# A nanobody interface on flagellar assembly factor FliW

The binder covers a surface of FliW, from Actinomycetes, where a hydrophobic patch lies among an acidic loop, a pair of arginines, a glycine-rich loop and the end of the chain. All structures and outcomes here are model predictions, with no experiment behind them.

Target sequence: MSLAPAHVHPVAPLPGLPEHLEFSLDGLDDDGILFALRSLADPAVRLFVVRPEAFFDGYAPGADADTREALALGEGDDPLLFVVVNPGAKGTPTTANLLAPVMVNPSTGAAAQVVLDGWPLRAPLG

Starting nanobody: QVQLVESGGGLVQPGRSLRLSCAASGYRFLYLRMAWYRQAPGKQRELVASIFGDEDIDYADSVKGRFTISRDNGKNTVYLQMNSLKPEDTAVYYCNVIDSEYWGQGTQVTVSS

The predicted pose of the binder on its target:
Amino acid sequence: MSLAPAHVHPVAPLPGLPEHLEFSLDGLDDDGILFALRSLADPAVRLFVVRPEAFFDGYAPGADADTREALALGEGDDPLLFVVVNPGAKGTPTTANLLAPVMVNPSTGAAAQVVLDGWPLRAPLG
Amino acid sequence: QVQLVESGGGLVQPGRSLRLSCAASGYRFLYLRMAWYRQAPGKQRELVASIFGDEDIDYADSVKGRFTISRDNGKNTVYLQMNSLKPEDTAVYYCNVIDSEYWGQGTQVTVSS
Repeated sequence: MSLAPAHVHPVAPLPGLPEHLEFSLDGLDDDGILFALRSLADPAVRLFVVRPEAFFDGYAPGADADTREALALGEGDDPLLFVVVNPGAKGTPTTANLLAPVMVNPSTGAAAQVVLDGWPLRAPLG
Repeated sequence: QVQLVESGGGLVQPGRSLRLSCAASGYRFLYLRMAWYRQAPGKQRELVASIFGDEDIDYADSVKGRFTISRDNGKNTVYLQMNSLKPEDTAVYYCNVIDSEYWGQGTQVTVSS
């Protein structure tokens, strides 16, 4: 099992965050499942992400050839998967974005948010 | 089986403080939004405060500035620090997961002169 890198750098800006190109990936639990992804330029800019394999059996999207090239993934290397969590509020449940995982090269921290097909945008965690 | 155990309630004078604790069993509660609710006699249960992770926190207007929700990583425990208590804070306090059917026994808080 590859450990999550302490920092990630998207190869293209994450949607909605065009000026944020360097993030810390800060663990929030003892099991390495829940993280805060914080902009180094502005720490008030923060996303929650989880390792989706802890919650969603059968969710194991692979990186296509373009993504593998963009992330500089070597032959046989697999990216780490993270999905953005909407923590919920005022009676809305916690959900994860399975439609657009963040894929990370664990060796370098290079990252890309990849839009898939056929997965829910708001999958309940609980 | 999911269990929620509230504690820390009591009878206190107005202006005093209490700290409530909620011990939750189960792996899933660490990754869900946890909340404190309260129910006064003859009233509907109302949301008081909620927390996701360590930092994503929301409060009802009636308690903002007086109550603080927090959680302890690794203990699966959520806390409610209640300062400057008023008689209108008198209620049974419950912790739960947002939009969950899982309820503990609650803990009585009575603020009386």

Numbering runs sequentially along each chain, without an antibody scheme. Substitutions are always in the binder.

## The hydrophobic patch and its edges

As long as leucine 30 to tyrosine and phenylalanine 52 to tyrosine are included, the binder is predicted to underperform the starting design. Leu30 in CDR1 only grazes target Asp29, but Phe52 in CDR2 rests against target Leu34, Phe48, Val85, Pro87 and Thr94. The variant has no reliable placement, perhaps because a hydroxyl suits this greasy patch poorly.

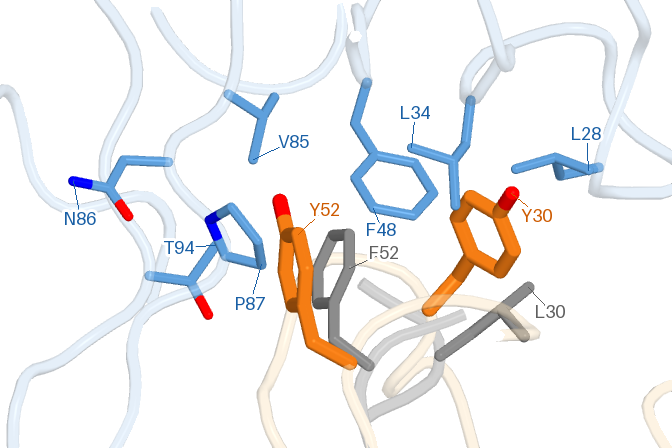
Tyrosines at 30 and 52, overlaid on the earlier pose near target Leu34, Phe48 and Pro87, with old side chains gray, new ones orange and target residues blue. Each close-up shows one of several predicted models, with close polar atoms joined by dashes; the text follows the consensus of the predictions, so the two can differ.

Once glycine 53 to alanine and aspartate 99 to glycine are introduced, the binder becomes a much tighter one in the model. Gly53 has no steady contact, whereas the alanine methyl reaches target Phe48. In CDR3, Asp99 lies against target Gly91, while its replacement just brushes target Pro93. Added packing or the removal of a charge could explain the gain, and both substitutions carry forward.

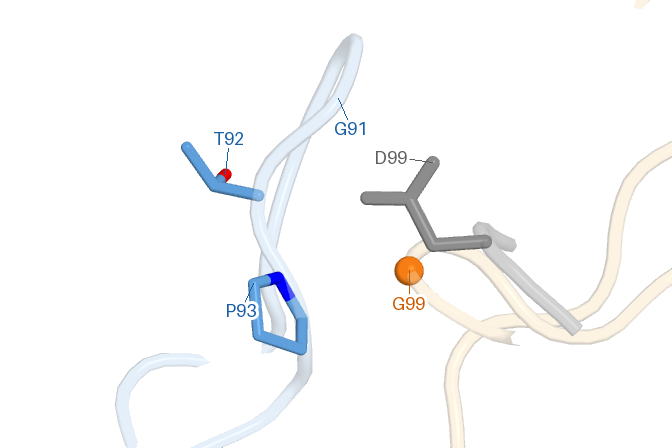
Aspartate 99 to glycine, beside target Gly91, Thr92 and Pro93.

## CDR1 and the glycine-rich loop

What arginine 28 to glutamine and arginine 33 to leucine produce is weaker predicted binding than the best design so far. Gln28 gives up the arginine's contact with target Phe55. Leu33 touches target Pro87 and Gly88 and keeps the main-chain hydrogen bond to target Thr94, but its side chain cannot donate hydrogen bonds to the loop backbone as Arg33 does. Either loss may matter.

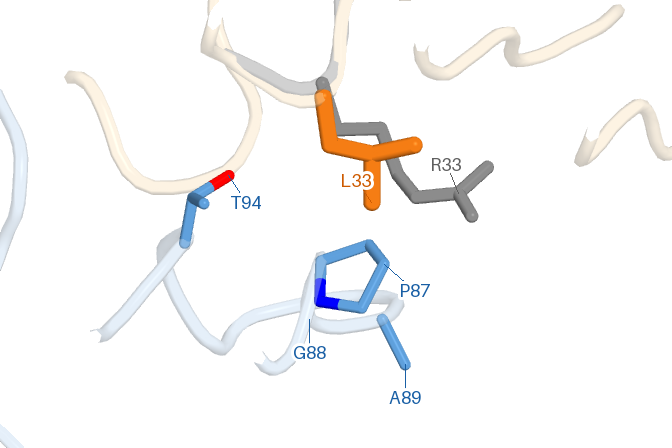
Arginine 33 to leucine, beside target Pro87, Gly88 and Thr94.

With arginine 33 to histidine and aspartate 58 to histidine, binding is expected to decrease sharply. The model cannot place this variant with confidence. Asp58 in CDR2 only skims target Lys90, so the likelier cause is a histidine too short to reproduce the hydrogen bonds of Arg33.

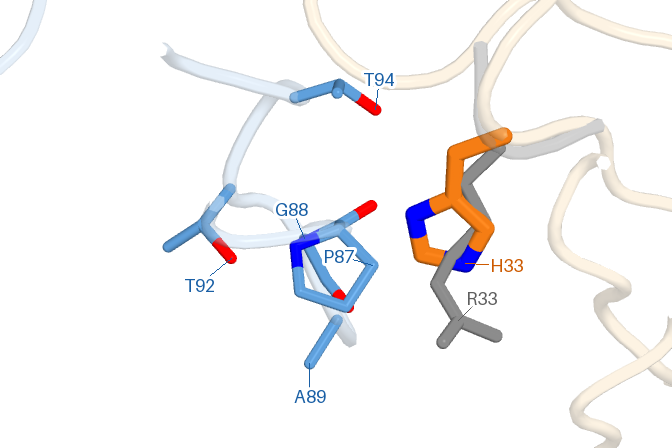
Arginine 33 to histidine, overlaid on the earlier pose near target Pro87, Gly88 and Thr94.

## CDR2 over the strands

As long as it carries phenylalanine 52 to serine and alanine 53 to leucine, the binder is predicted to fall far behind the best design so far. Both original residues touch target Phe48, and no dependable pose survives their replacement. Serine probably leaves the patch uncovered, while leucine may crowd a spot that fits a methyl.

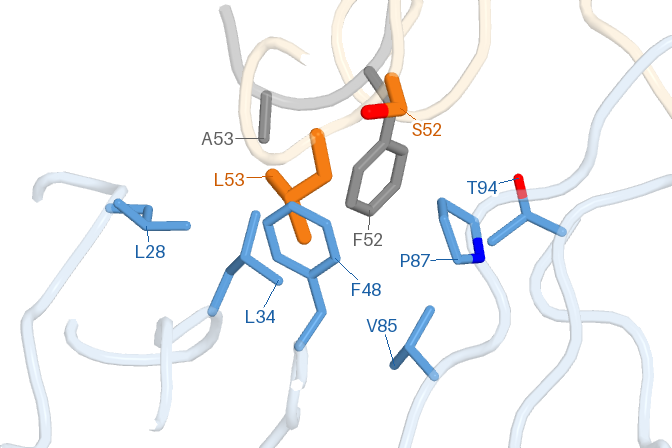
Serine 52 and leucine 53, overlaid on the earlier pose near target Leu34, Phe48 and Pro87.

Once phenylalanine 52 to leucine and glutamate 55 to tyrosine are introduced, modelled binding becomes much weaker. Glu55 forms salt bridges with target Arg38 and Arg46, which neutral tyrosine cannot do, and leucine offers the patch less surface than a ring. The variant's position is uncertain.

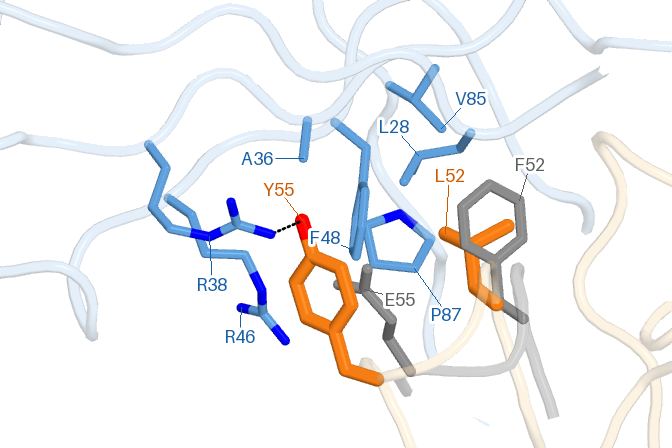
Leucine 52 and tyrosine 55, with target Arg38, Arg46 and Phe48.

## CDR1 and the periphery

Tyrosine 31 to tryptophan and arginine 33 to tyrosine together produce far weaker predicted binding. Tyr31 hydrogen-bonds to target Asp29 and nestles against target Ile33, Leu34 and Phe55. The variant finds no trustworthy pose, possibly because bulkier rings disturb both this fit and the hold of Arg33 on the glycine-rich loop.

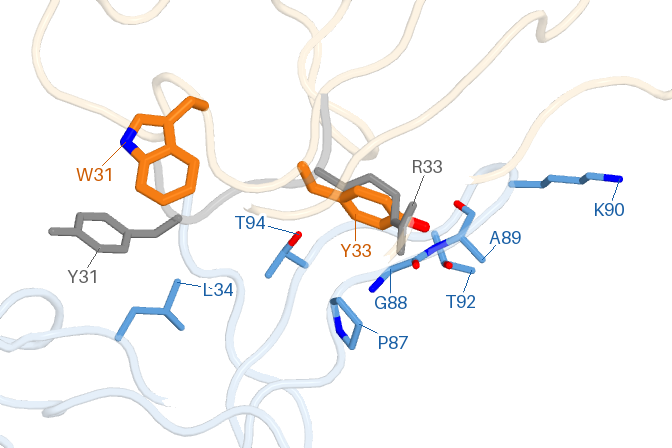
Tryptophan 31 and tyrosine 33, overlaid on the earlier pose near target Leu34, Pro87 and Gly88.

With aspartate 58 to isoleucine and glutamate 101 to aspartate, binding is expected to increase relative to the best design so far. Ile58 loses the aspartate's faint contact with target Lys90, and position 101 in CDR3 makes no steady contact in either form. The contacts do not explain the gain. Both substitutions are kept.

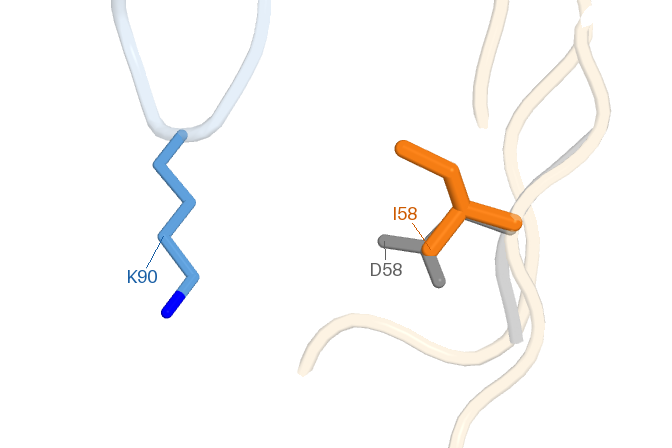
Aspartate 58 to isoleucine, near target Lys90.

## CDR1 at the acidic loop

As long as leucine 30 to asparagine and tyrosine 31 to histidine are present, the binder is predicted to do much worse. Leu30 now leans on target Asp29, beside Tyr31. The more polar pair yields no convincing pose, suggesting that this site needs nonpolar surface as well as a hydrogen bond.

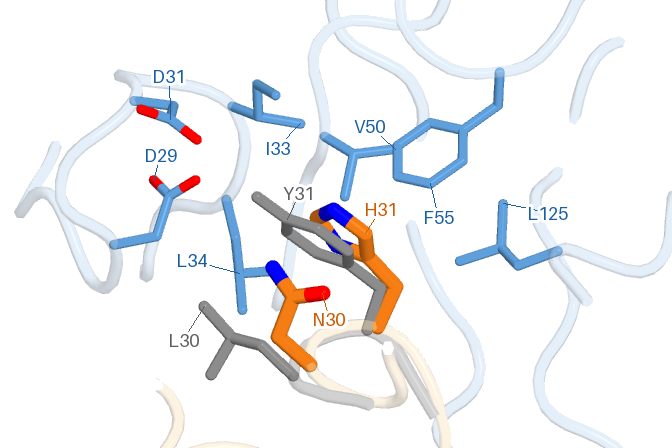
Asparagine 30 and histidine 31, overlaid on the earlier pose near target Asp29, Ile33 and Phe55.

Once leucine 30 to phenylalanine and tyrosine 31 to valine are introduced, the binder is again far weaker in the model. Phe30 takes over the tyrosine's packing against target Asp29, Ile33 and Leu34, while Val31 touches target Phe55 and makes a main-chain hydrogen bond to target Thr94. However, the hydrogen bond to Asp29 disappears, and binder Leu32 leaves target Leu125 and Gly126. Hydrophobic coverage alone seems insufficient.

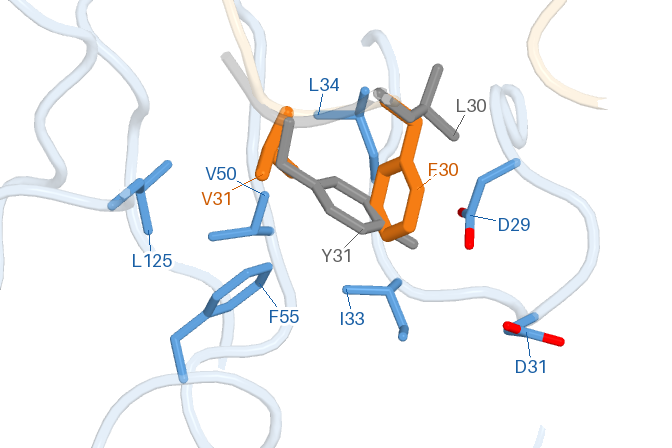
Phenylalanine 30 and valine 31, with target Asp29, Ile33, Leu34 and Phe55.

## Around target Phe48

What phenylalanine 52 to asparagine and alanine 53 to isoleucine produce is a large drop in predicted binding. The model cannot settle on a placement. A polar amide is probably a poor substitute for the ring on the hydrophobic patch, and branched isoleucine may not fit where alanine meets target Phe48.

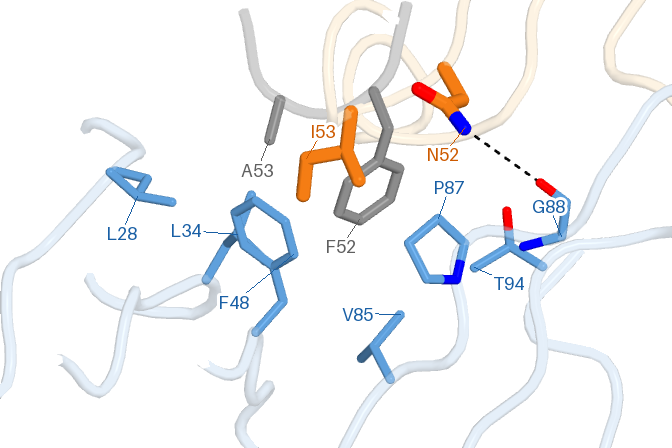
Asparagine 52 and isoleucine 53, with target Leu34, Phe48 and Val85.

## The glycine-rich loop and the chain end

With leucine 32 to histidine and isoleucine 98 to glutamate, binding is expected to rise above that of the best design so far. His32 keeps the leucine's contacts with target Leu125 and Gly126 and adds a hydrogen bond to the Gly126 backbone. In CDR3, Ile98 touches target Gly91 and Thr92, whereas Glu98 lies along target Ala89 and Lys90 and hydrogen-bonds to the Gly91 backbone. Binder Phe52 and Asp56 also regain contact with target Thr94 and Pro87, respectively. Exposed backbone appears to reward polar partners, and both substitutions carry forward.

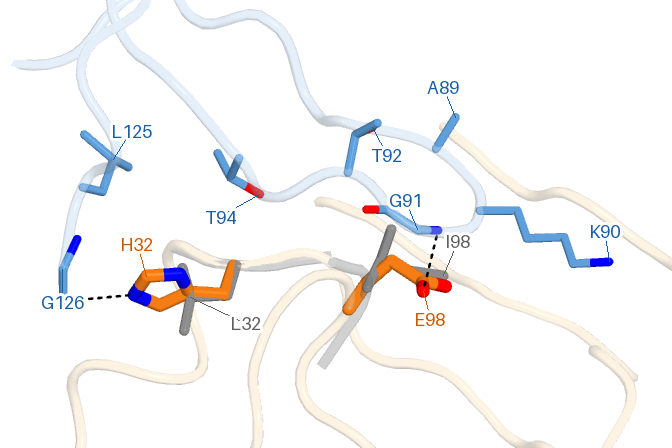
Histidine 32 and glutamate 98, with target Lys90, Gly91, Leu125 and Gly126.

As long as arginine 33 to asparagine and glutamate 98 to aspartate are included, the binder is predicted to trail the best design so far by a wide margin. Asn33 still hydrogen-bonds to target Gly88 but loses target Ala89 and Thr94. Asp98 leaves target Ala89 and Lys90 and hydrogen-bonds to target Gly91 and Thr94. The pose shifts, parting binder His32 from the chain end and framework Leu47 from target Lys90. The shorter side chains may find partners only at the expense of the wider fit.

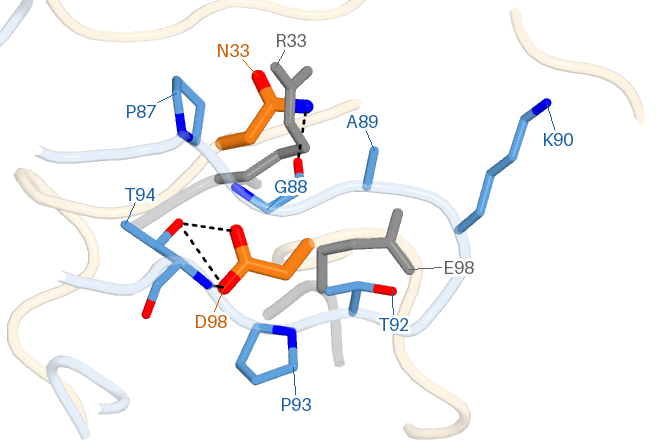
Asparagine 33 and aspartate 98, with target Gly88, Pro93 and Thr94.

Once leucine 30 to arginine and glutamate 98 to phenylalanine are introduced, computed binding becomes much weaker. Arg30 only grazes target Asp29 and Asp30, despite their opposite charge. Phe98 spreads along target Gly88 to Thr92 but lacks the glutamate's hydrogen bond. Binder Arg33 gains a hydrogen bond to target Pro87, yet binder Tyr31, His32 and Leu47 each lose packing. Broader contact with the loop apparently fails to compensate.

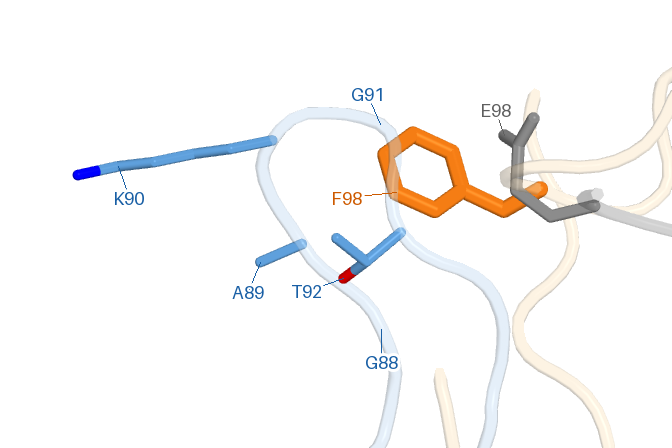
Glutamate 98 to phenylalanine, along target Gly88 to Thr92.

## CDR2 and CDR3 around target Pro87

Phenylalanine 52 to isoleucine and glutamate 98 to lysine produce far weaker predicted binding, with no reliable pose. Isoleucine is hydrophobic but lacks the flat ring that covers the patch, and lysine brings positive charge near target Lys90. Either could be responsible.

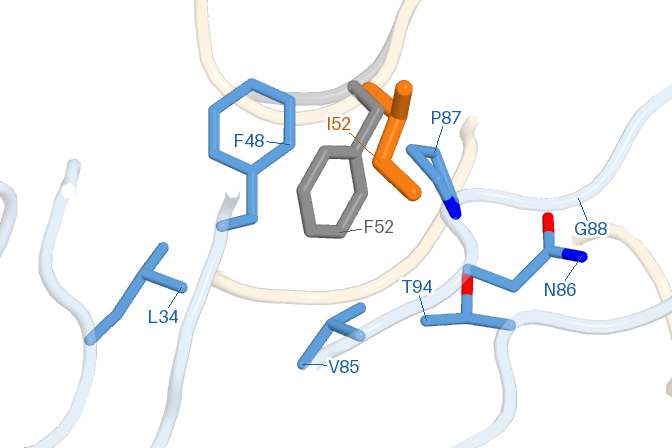
Phenylalanine 52 to isoleucine, overlaid on the earlier pose near target Leu34, Phe48 and Pro87.

With aspartate 56 to tyrosine and glutamate 98 to isoleucine, binding is expected to fall steeply. Tyr56 keeps the aspartate's contact with target Pro87 but not with target Phe48. Ile98 touches only target Gly91, without a hydrogen bond. Binder Arg33 also loses its bond to target Thr94, and binder Ile58 loses a contact it has picked up with target Ala89, suggesting a looser hold on the whole loop.

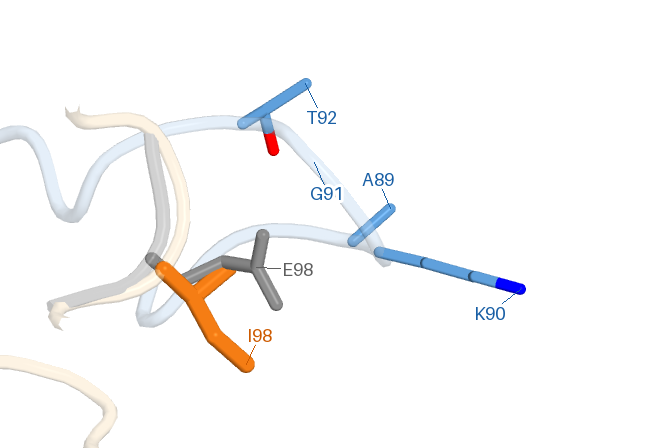
Glutamate 98 to isoleucine, beside target Ala89, Lys90 and Gly91.

As long as it has phenylalanine 52 to leucine and aspartate 56 to valine, the binder is predicted to underperform greatly. Both original residues touch target Phe48 and Pro87, and the variant's placement is doubtful. The missing ring is a plausible cause, as is the loss of negative charge near target Arg46, the salt-bridge partner of Asp56 in the starting design.

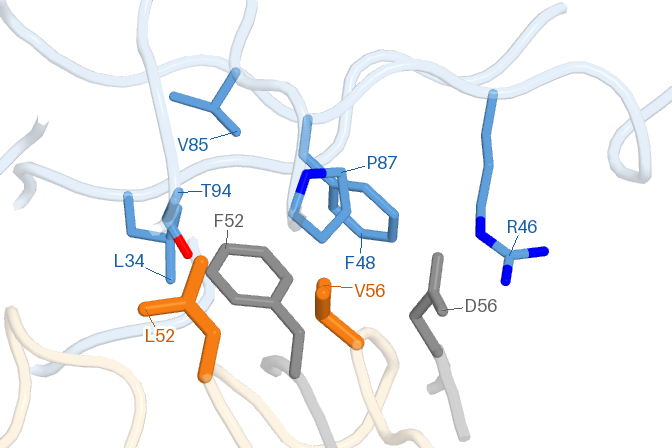
Leucine 52 and valine 56, with target Arg46, Phe48 and Pro87.

Once phenylalanine 52 to serine and glutamate 55 to aspartate are introduced, the binder becomes far weaker in the model and has no well-defined pose. Aspartate keeps the charge that pairs with target Arg38 and Arg46 but has less reach. Serine on the patch could account for the result by itself, so the value of glutamate's length stays uncertain.

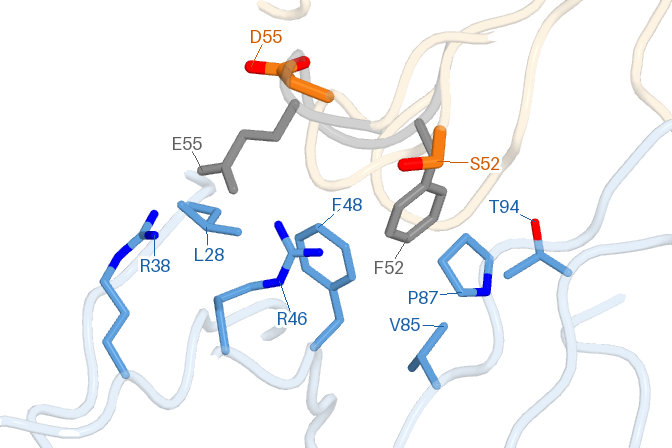
Serine 52 and aspartate 55, overlaid on the earlier pose near target Arg38, Arg46 and Phe48.

## CDR1 facing the target backbone

What tyrosine 27 to tryptophan and arginine 33 to lysine produce is much weaker predicted binding. Tyr27 has no steady contact, and Trp27 merely brushes target Gly126. Lys33 hydrogen-bonds to the backbone of target Pro87, Gly88 and Ala89 but lacks the arginine's packing and its main-chain bond to target Thr94. Binder Glu98 gains packing with target Gly91, but it and Ile58 lose target Ala89, and binder Asp56 loses target Pro87. Arginine's flat guanidinium may supply a fit that charge alone cannot.

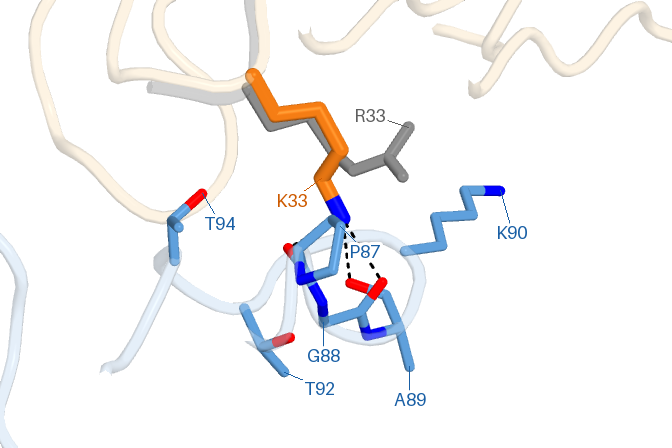
Arginine 33 to lysine, beside target Pro87, Gly88, Ala89 and Thr94.

## The whole interface

The best design overall carries His32, Ala53, Ile58, Glu98, Gly99 and Asp101. Its interface is modelled with confidence, and it is predicted to bind far better than the starting design.

Final sequence: QVQLVESGGGLVQPGRSLRLSCAASGYRFLYHRMAWYRQAPGKQRELVASIFADEDIIYADSVKGRFTISRDNGKNTVYLQMNSLKPEDTAVYYCNVEGSDYWGQGTQVTVSS

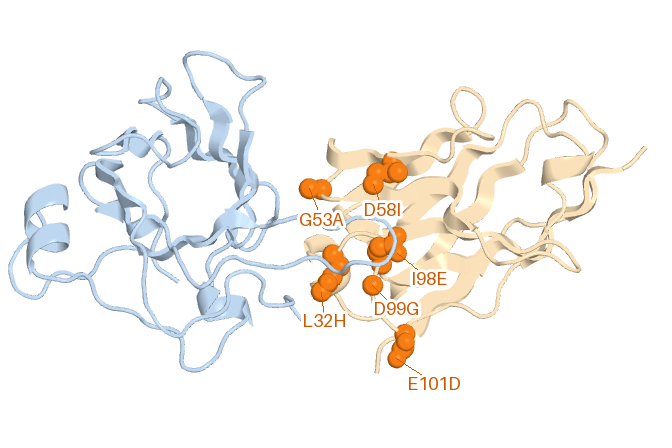
The final complex, with the target pale blue, the binder pale orange and side chains that differ from the start as orange spheres.

Substitutions come in pairs throughout, so individual preferences are inferences. The predictions favor phenylalanine at binder position 52 over target Leu34, Phe48, Val85 and Pro87, with a small alanine beside it at 53. They favor tyrosine at 31, combining hydrophobic packing with a hydrogen bond to target Asp29, and acidic residues at 55 and 56 near the target's arginines. Along the target's exposed backbone, they favor side chains that both pack and hydrogen-bond: arginine at 33 and glutamate at 98 on the glycine-rich loop, and histidine at 32 on the chain end.

The predictions disfavor replacing Tyr31, Arg33 or Phe52, even with similar residues, as well as adding bulk at 53 or trading the polar contacts at 55 and 98 for hydrophobic surface.